# Fitting a helical minibinder to a GNAT acetyltransferase

The target, a GNAT family acetyltransferase from Dielma fastidiosa, offers a site made largely of loops, where nonpolar side chains lie among histidines and charged groups. A binder has to cover the greasy parts while leaving their polar neighbors access to water or hydrogen-bonding partners.

Target sequence: MQRFKMNDEINFDEVVDLYKMAGWQEYCKNLENLRFSFNNSQVKLAVYQDHHCVGFLRALTDYTSIFLIQDLLVHPLYQNRGIGSQLLAKIDEMYPRIRQKQLLCDAVMELKKFYEKNGYVEVGSYNMCSYIKLK

Starting minibinder, 90 residues: SEEEEEVDDVIDRLYNWAAKQLKKKRKQRIAEGEDEEEAEKEFKKGMKEVKKISKEYKKELLKALKESEEAFTEMAFSLFKELYSVLESQ

The binder's first helix faces target P76, L77 and R81, while its third lies across target M21, H52 and the H75 to Y78 loop. All structures and binding effects described here are computed, not measured. Each variant is compared with the baseline, the best design up to that point, and replacements always refer to the binder.

## 1. L14A

Binder L14, in the first helix, packs against target L77. Shortening it to alanine plainly increases predicted affinity, and L14A joins the baseline.

A14 makes no lasting contact. Instead, binder V10 reaches target L77, R13 hydrogen-bonds to the backbone of target Q79, and W17 meets target M21, which binder F80 leaves. The smaller side chain may let the helix settle more comfortably.

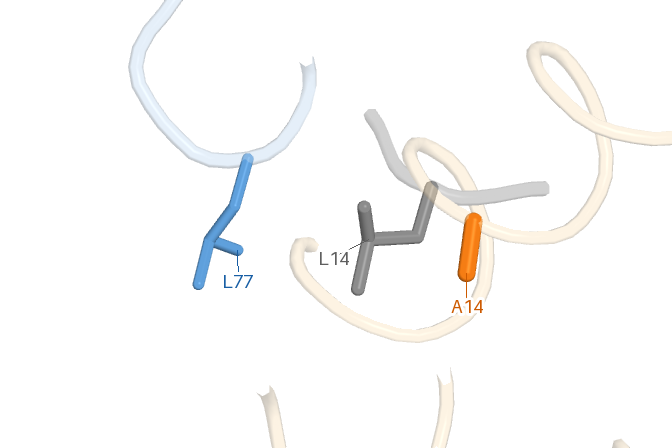
L14A beside target L77, with the old side chain gray, the new one orange and target residues blue. Here and below, any dashes link polar atoms that lie close in one sampled model; the discussion ignores those that don't recur across predictions.

## 2. F77Y

Binder F77, in the third helix, rests against target H52, V54, H75, L77 and Y78. Adding a hydroxyl is predicted to be harmful.

The tyrosine hydrogen-bonds to target Y78 but loses V54, and binder R13 stops packing on target R81. The new bond may not repay the cost of fitting a polar group here.

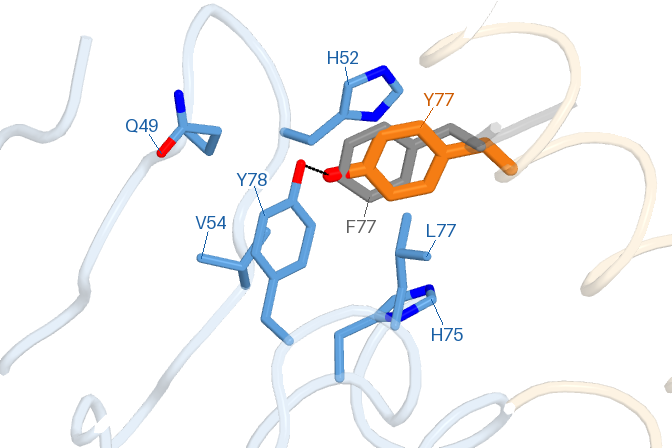
F77Y among target Q49, H52, V54, H75, L77 and Y78.

## 3. S78K

Binder S78, in the third helix, has no persistent contact with the target. Lysine leaves predicted affinity essentially unchanged, and the baseline keeps serine. The new side chain finds no partner either, which probably explains the indifference.

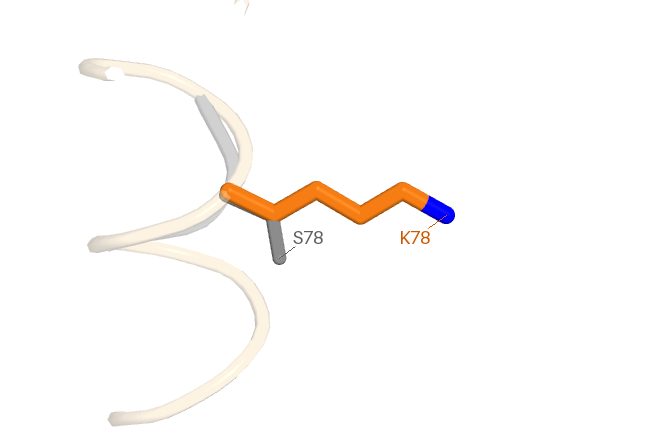
S78K, with no target residue near enough to draw.

## 4. T73Y/F80V

In the third helix, binder T73 grazes target Q49, D50 and Y78, while F80 covers target H75, P76 and L77. With both replaced, predicted affinity decreases sharply.

Y73 packs on target Q49, and V80 gains M21 but loses P76. Binder V10 and F77 both leave target L77, and R13 loses its backbone hydrogen bond. The grip on the loop appears to loosen, though neither replacement can be singled out.

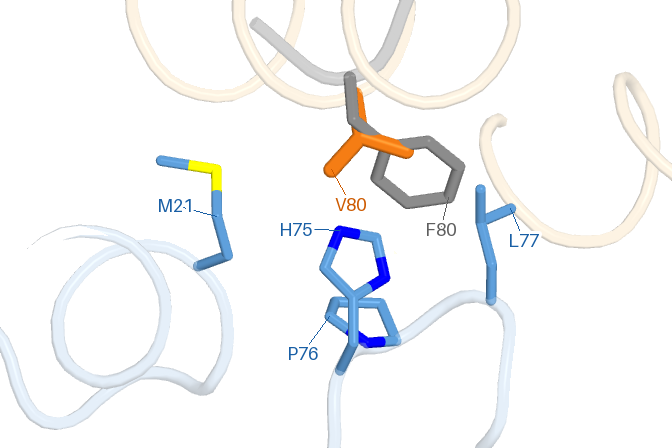
F80V with target M21, H75, P76 and L77.

## 5. E74K/F77V

Binder E74, in the third helix, packs on and hydrogen-bonds to target H52, close to the like-charged D50. Binder F77 spans target H52, V54, H75, L77 and Y78. This variant is predicted to be harmful.

K74 only brushes H52, and V77 retains H52 alone. Losing the hydrogen bond may outweigh any relief of repulsion, but the valine's share is unresolved.

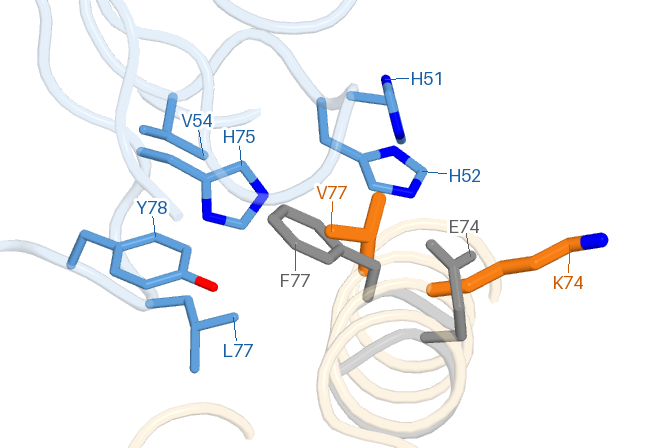
E74K/F77V near target H51, H52, V54, H75, L77 and Y78.

## 6. R13E/Y84K

Binder R13 hydrogen-bonds to the backbone of target Q79 and lies against R81 despite their shared positive charge. Binder Y84, in the third helix, packs on target K20, M21 and Q25. The double replacement brings a large decrease in predicted affinity.

E13 forms a salt bridge with target R81, but the Q79 bond and binder D9's own bridge to R81 disappear, as does V10's contact with target L77. K84 touches target M21 and hydrogen-bonds to the K20 backbone. The new polar contacts seem a poor exchange.

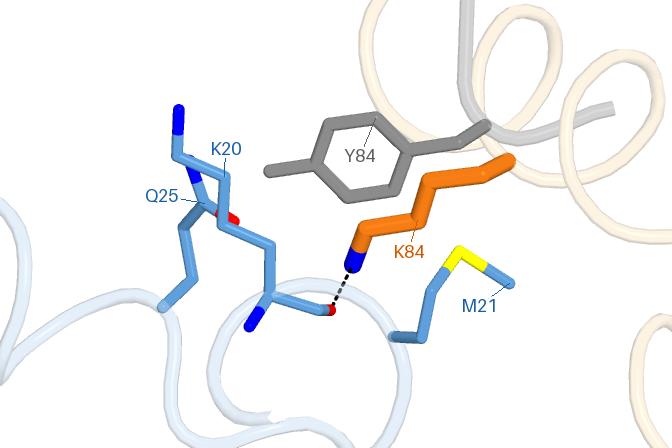
Y84K beside target K20, M21 and Q25.

## 7. R13E

Here binder R13, the partner of target Q79 and R81, is replaced alone. Predicted affinity decreases plainly, though less than in variant 6, suggesting that Y84K adds a cost there.

E13 again takes target R81 from binder D9, so one salt bridge merely replaces another. Glutamate also cannot donate arginine's hydrogen bond to the Q79 backbone, a likely source of the loss.

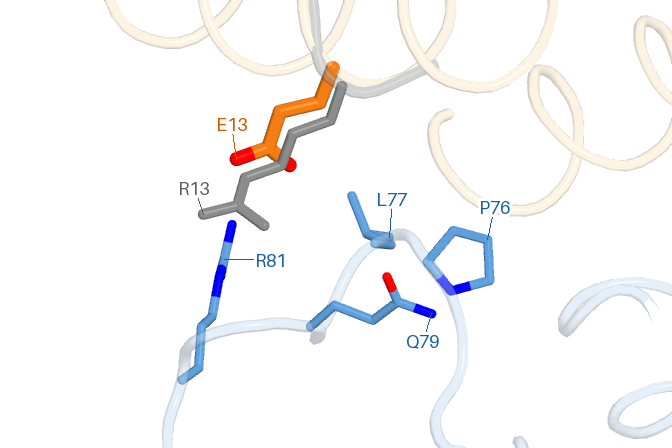
R13E with target P76, L77, Q79 and R81.

## 8. Q21V/F80L

Binder Q21, in the first helix, lightly touches target G23 and Q25, and binder F80 lies over target H75, P76 and L77. The pair of replacements is predicted to be harmful.

V21 has no stable contact, and L80 misses P76. Binder V10 and F77 lose target L77, although R13 gains it. As in variant 4, removing the ring accompanies poorer loop coverage, but again a second replacement clouds the cause.

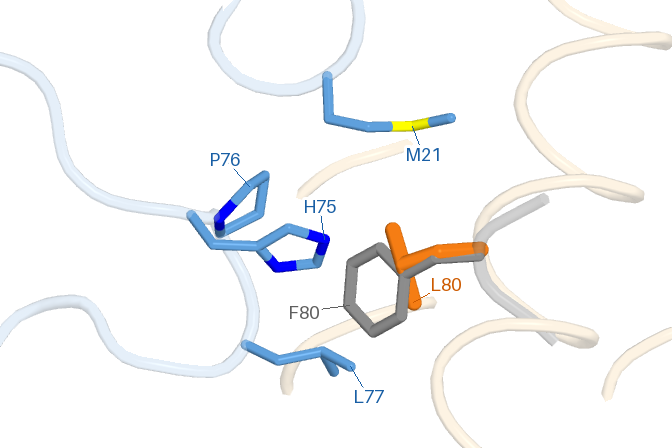
F80L against target M21, H75, P76 and L77.

## 9. F77I

Binder F77 contacts target H52, V54, H75, L77 and Y78. Isoleucine is predicted to be harmless, with no clear gain, so phenylalanine stays.

I77 keeps only H52, and the contacts do not explain why this costs so little. The result also cautions against blaming variant 5 on its lost ring.

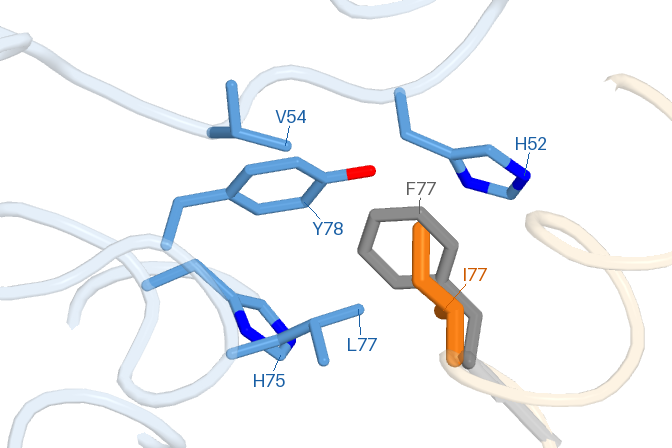
F77I among target H52, V54, H75, L77 and Y78.

## 10. R13Y/E70L

Binder R13 engages target Q79 and R81, while E70, in the third helix, sits at the fringe of target D50. Predicted affinity decreases steeply in this variant.

L70 stays peripheral. Y13 packs on target P76 and hydrogen-bonds to its backbone and to Q79, but binder D9 loses its salt bridge and V10 leaves target L77. A disturbed first helix is a plausible cause, though E70L may contribute.

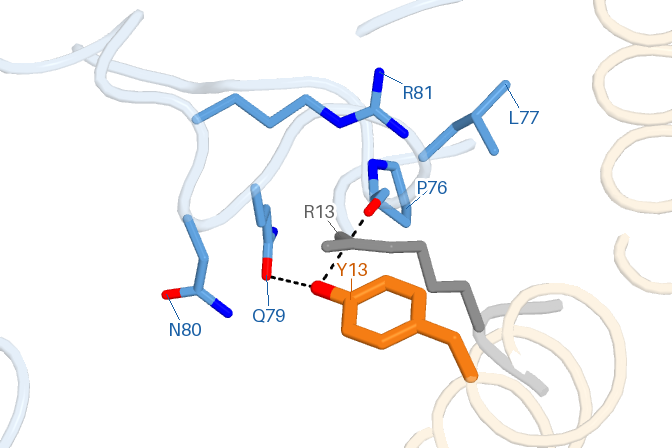
R13Y near target P76, L77, Q79, N80 and R81.

## 11. Y84E

Binder Y84 lies against target K20, M21 and Q25. Glutamate makes little difference to predicted affinity and is not carried forward.

E84 retains M21, while binder F80 gains target M21 and R13 gains target L77, perhaps compensating. The ring seems dispensable. Glutamate may suit the neighborhood of target K20 better than the lysine of variant 6.

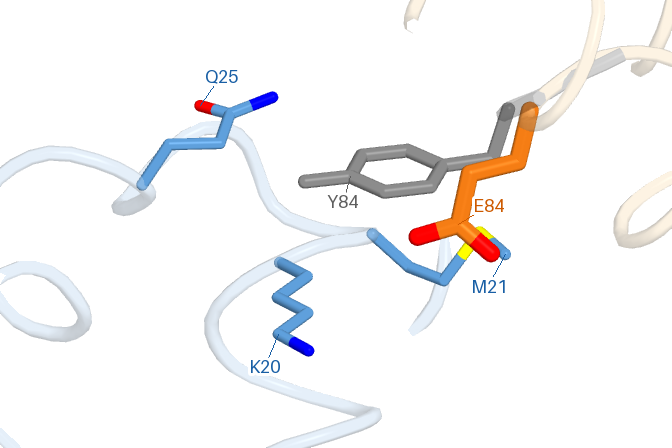
Y84E beside target K20, M21 and Q25.

## 12. F80W

Binder F80 packs on target H75, P76 and L77. Enlarging it to tryptophan is predicted to be very harmful.

W80 keeps those partners and adds target M21, so lost coverage is not the explanation. Binder R13 stops packing on target R81, and E70 approaches the like-charged target D50, hinting that the bulkier ring shifts the binder.

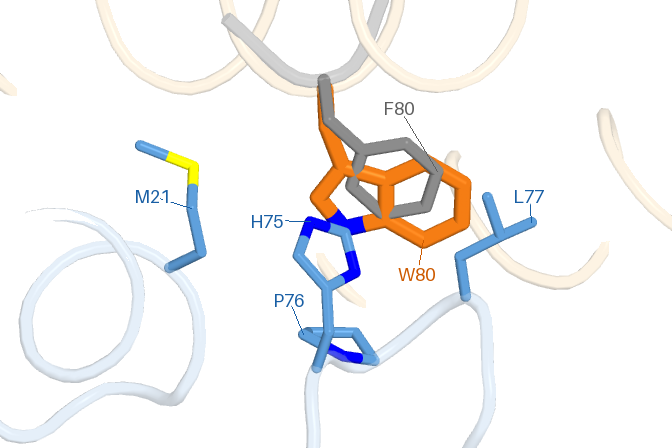
F80W against target M21, H75, P76 and L77.

## 13. Q21M/K81N

Binder Q21 skims target G23 and Q25, and binder K81, in the third helix, skims target M21. Together the replacements are predicted to be plainly helpful, and both enter the baseline.

The new side chains touch the same partners just as lightly. The contacts offer no explanation, and neither replacement can take the credit alone.

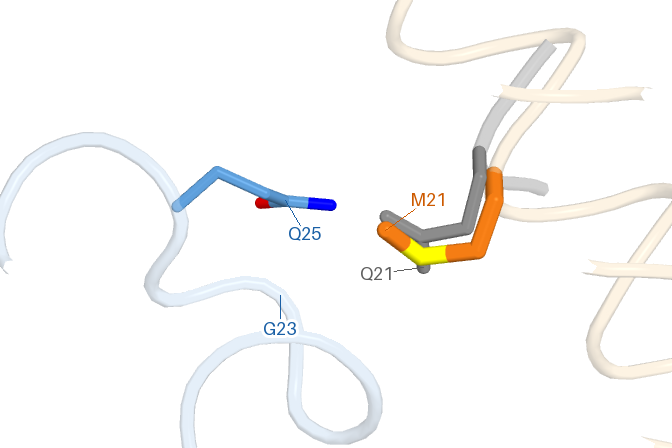
Q21M near target G23 and Q25.

## 14. E74K/F77H

Binder E74 hydrogen-bonds to target H52, beside F77 and its patch of target H52, V54, H75, L77 and Y78. Against the updated baseline, predicted affinity decreases.

K74 again loses the hydrogen bond. H77 gains one to target Y78 but gives up V54 and L77. Both the missing H52 bond and the more polar ring are plausible costs, and E74K is never tested alone.

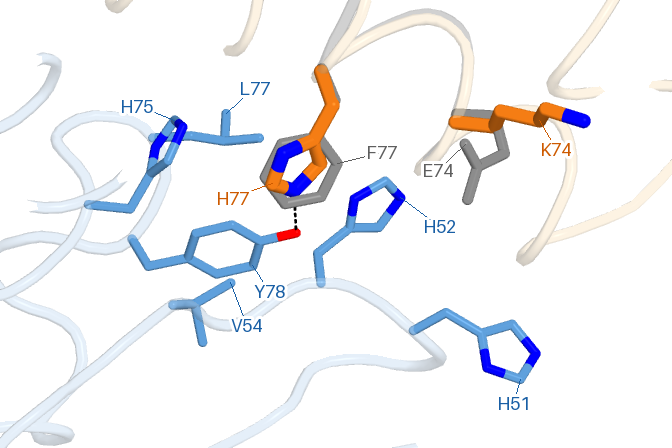
E74K/F77H near target H51, H52, V54, H75, L77 and Y78.

## 15. F77L/N81T

Binder F77 reaches target H52, V54, H75, L77 and Y78, whereas N81 only brushes target M21. Replacing both is predicted to be harmful.

T81 remains marginal, the leucine loses target V54 and Y78, and binder E70 nears target D50. Since isoleucine is tolerated with less contact, lost packing alone is an unconvincing explanation. Side-chain shape or N81T may matter.

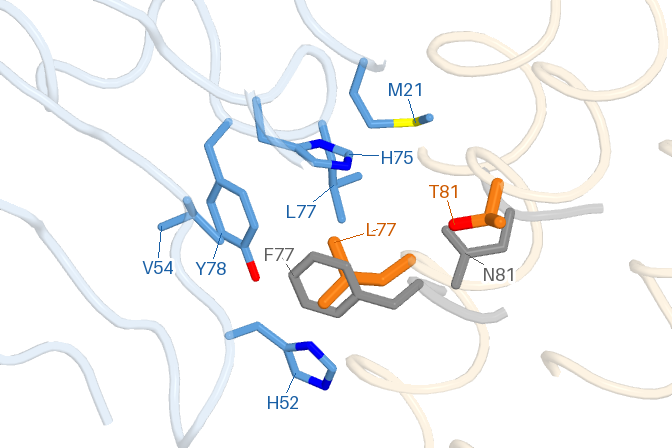
F77L/N81T with target M21, H52, V54, H75, L77 and Y78.

## 16. A76L/F77Q

Binder A76 packs on target L77, and its neighbor F77 covers target H52, V54, H75, L77 and Y78. The result is a large decrease in predicted affinity.

The modelled complex is too uncertain to assign contacts. Leucine could crowd target L77, and glutamine could suit the nonpolar patch poorly, but both ideas are conjecture.

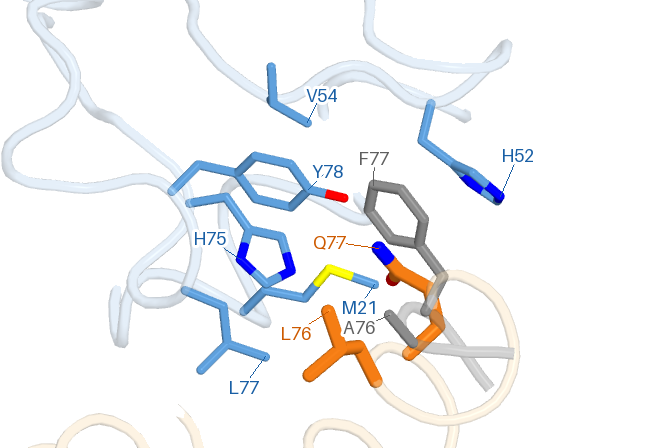
A76L/F77Q with target M21, H52, V54, H75, L77 and Y78.

## The resulting design and what the target wants

The best design is variant 13, carrying L14A/Q21M/K81N. It has a confidently modelled interface and higher predicted affinity than the start.

Final sequence: SEEEEEVDDVIDRAYNWAAKMLKKKRKQRIAEGEDEEEAEKEFKKGMKEVKKISKEYKKELLKALKESEEAFTEMAFSLFNELYSVLESQ

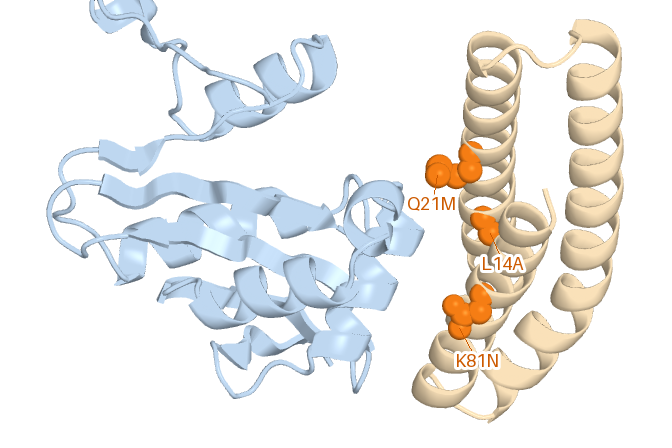
The final complex, with the target pale blue, the binder pale orange and side chains that differ from the start as orange spheres.

On the binder's first helix, the predictions favor a small residue at 14, with V10 against target L77 and W17 against target M21 and P76. They also favor R13 bonding to the target Q79 backbone while D9 pairs with target R81. Binder M21 and N81 are supported only as a pair.

On the third helix, they favor phenylalanine at 80 over the target's H75 to L77 stretch, and a nonpolar side chain at 77, either phenylalanine or isoleucine. Binder E74, bonded to target H52, and the small A76 are worth keeping, although their evidence comes from double replacements. Position 78 tolerates lysine, and 84 tolerates glutamate.

The predictions argue against extra bulk at binder 80, polar groups at 77, and reversing the charge at 13 for a salt bridge that displaces an existing one.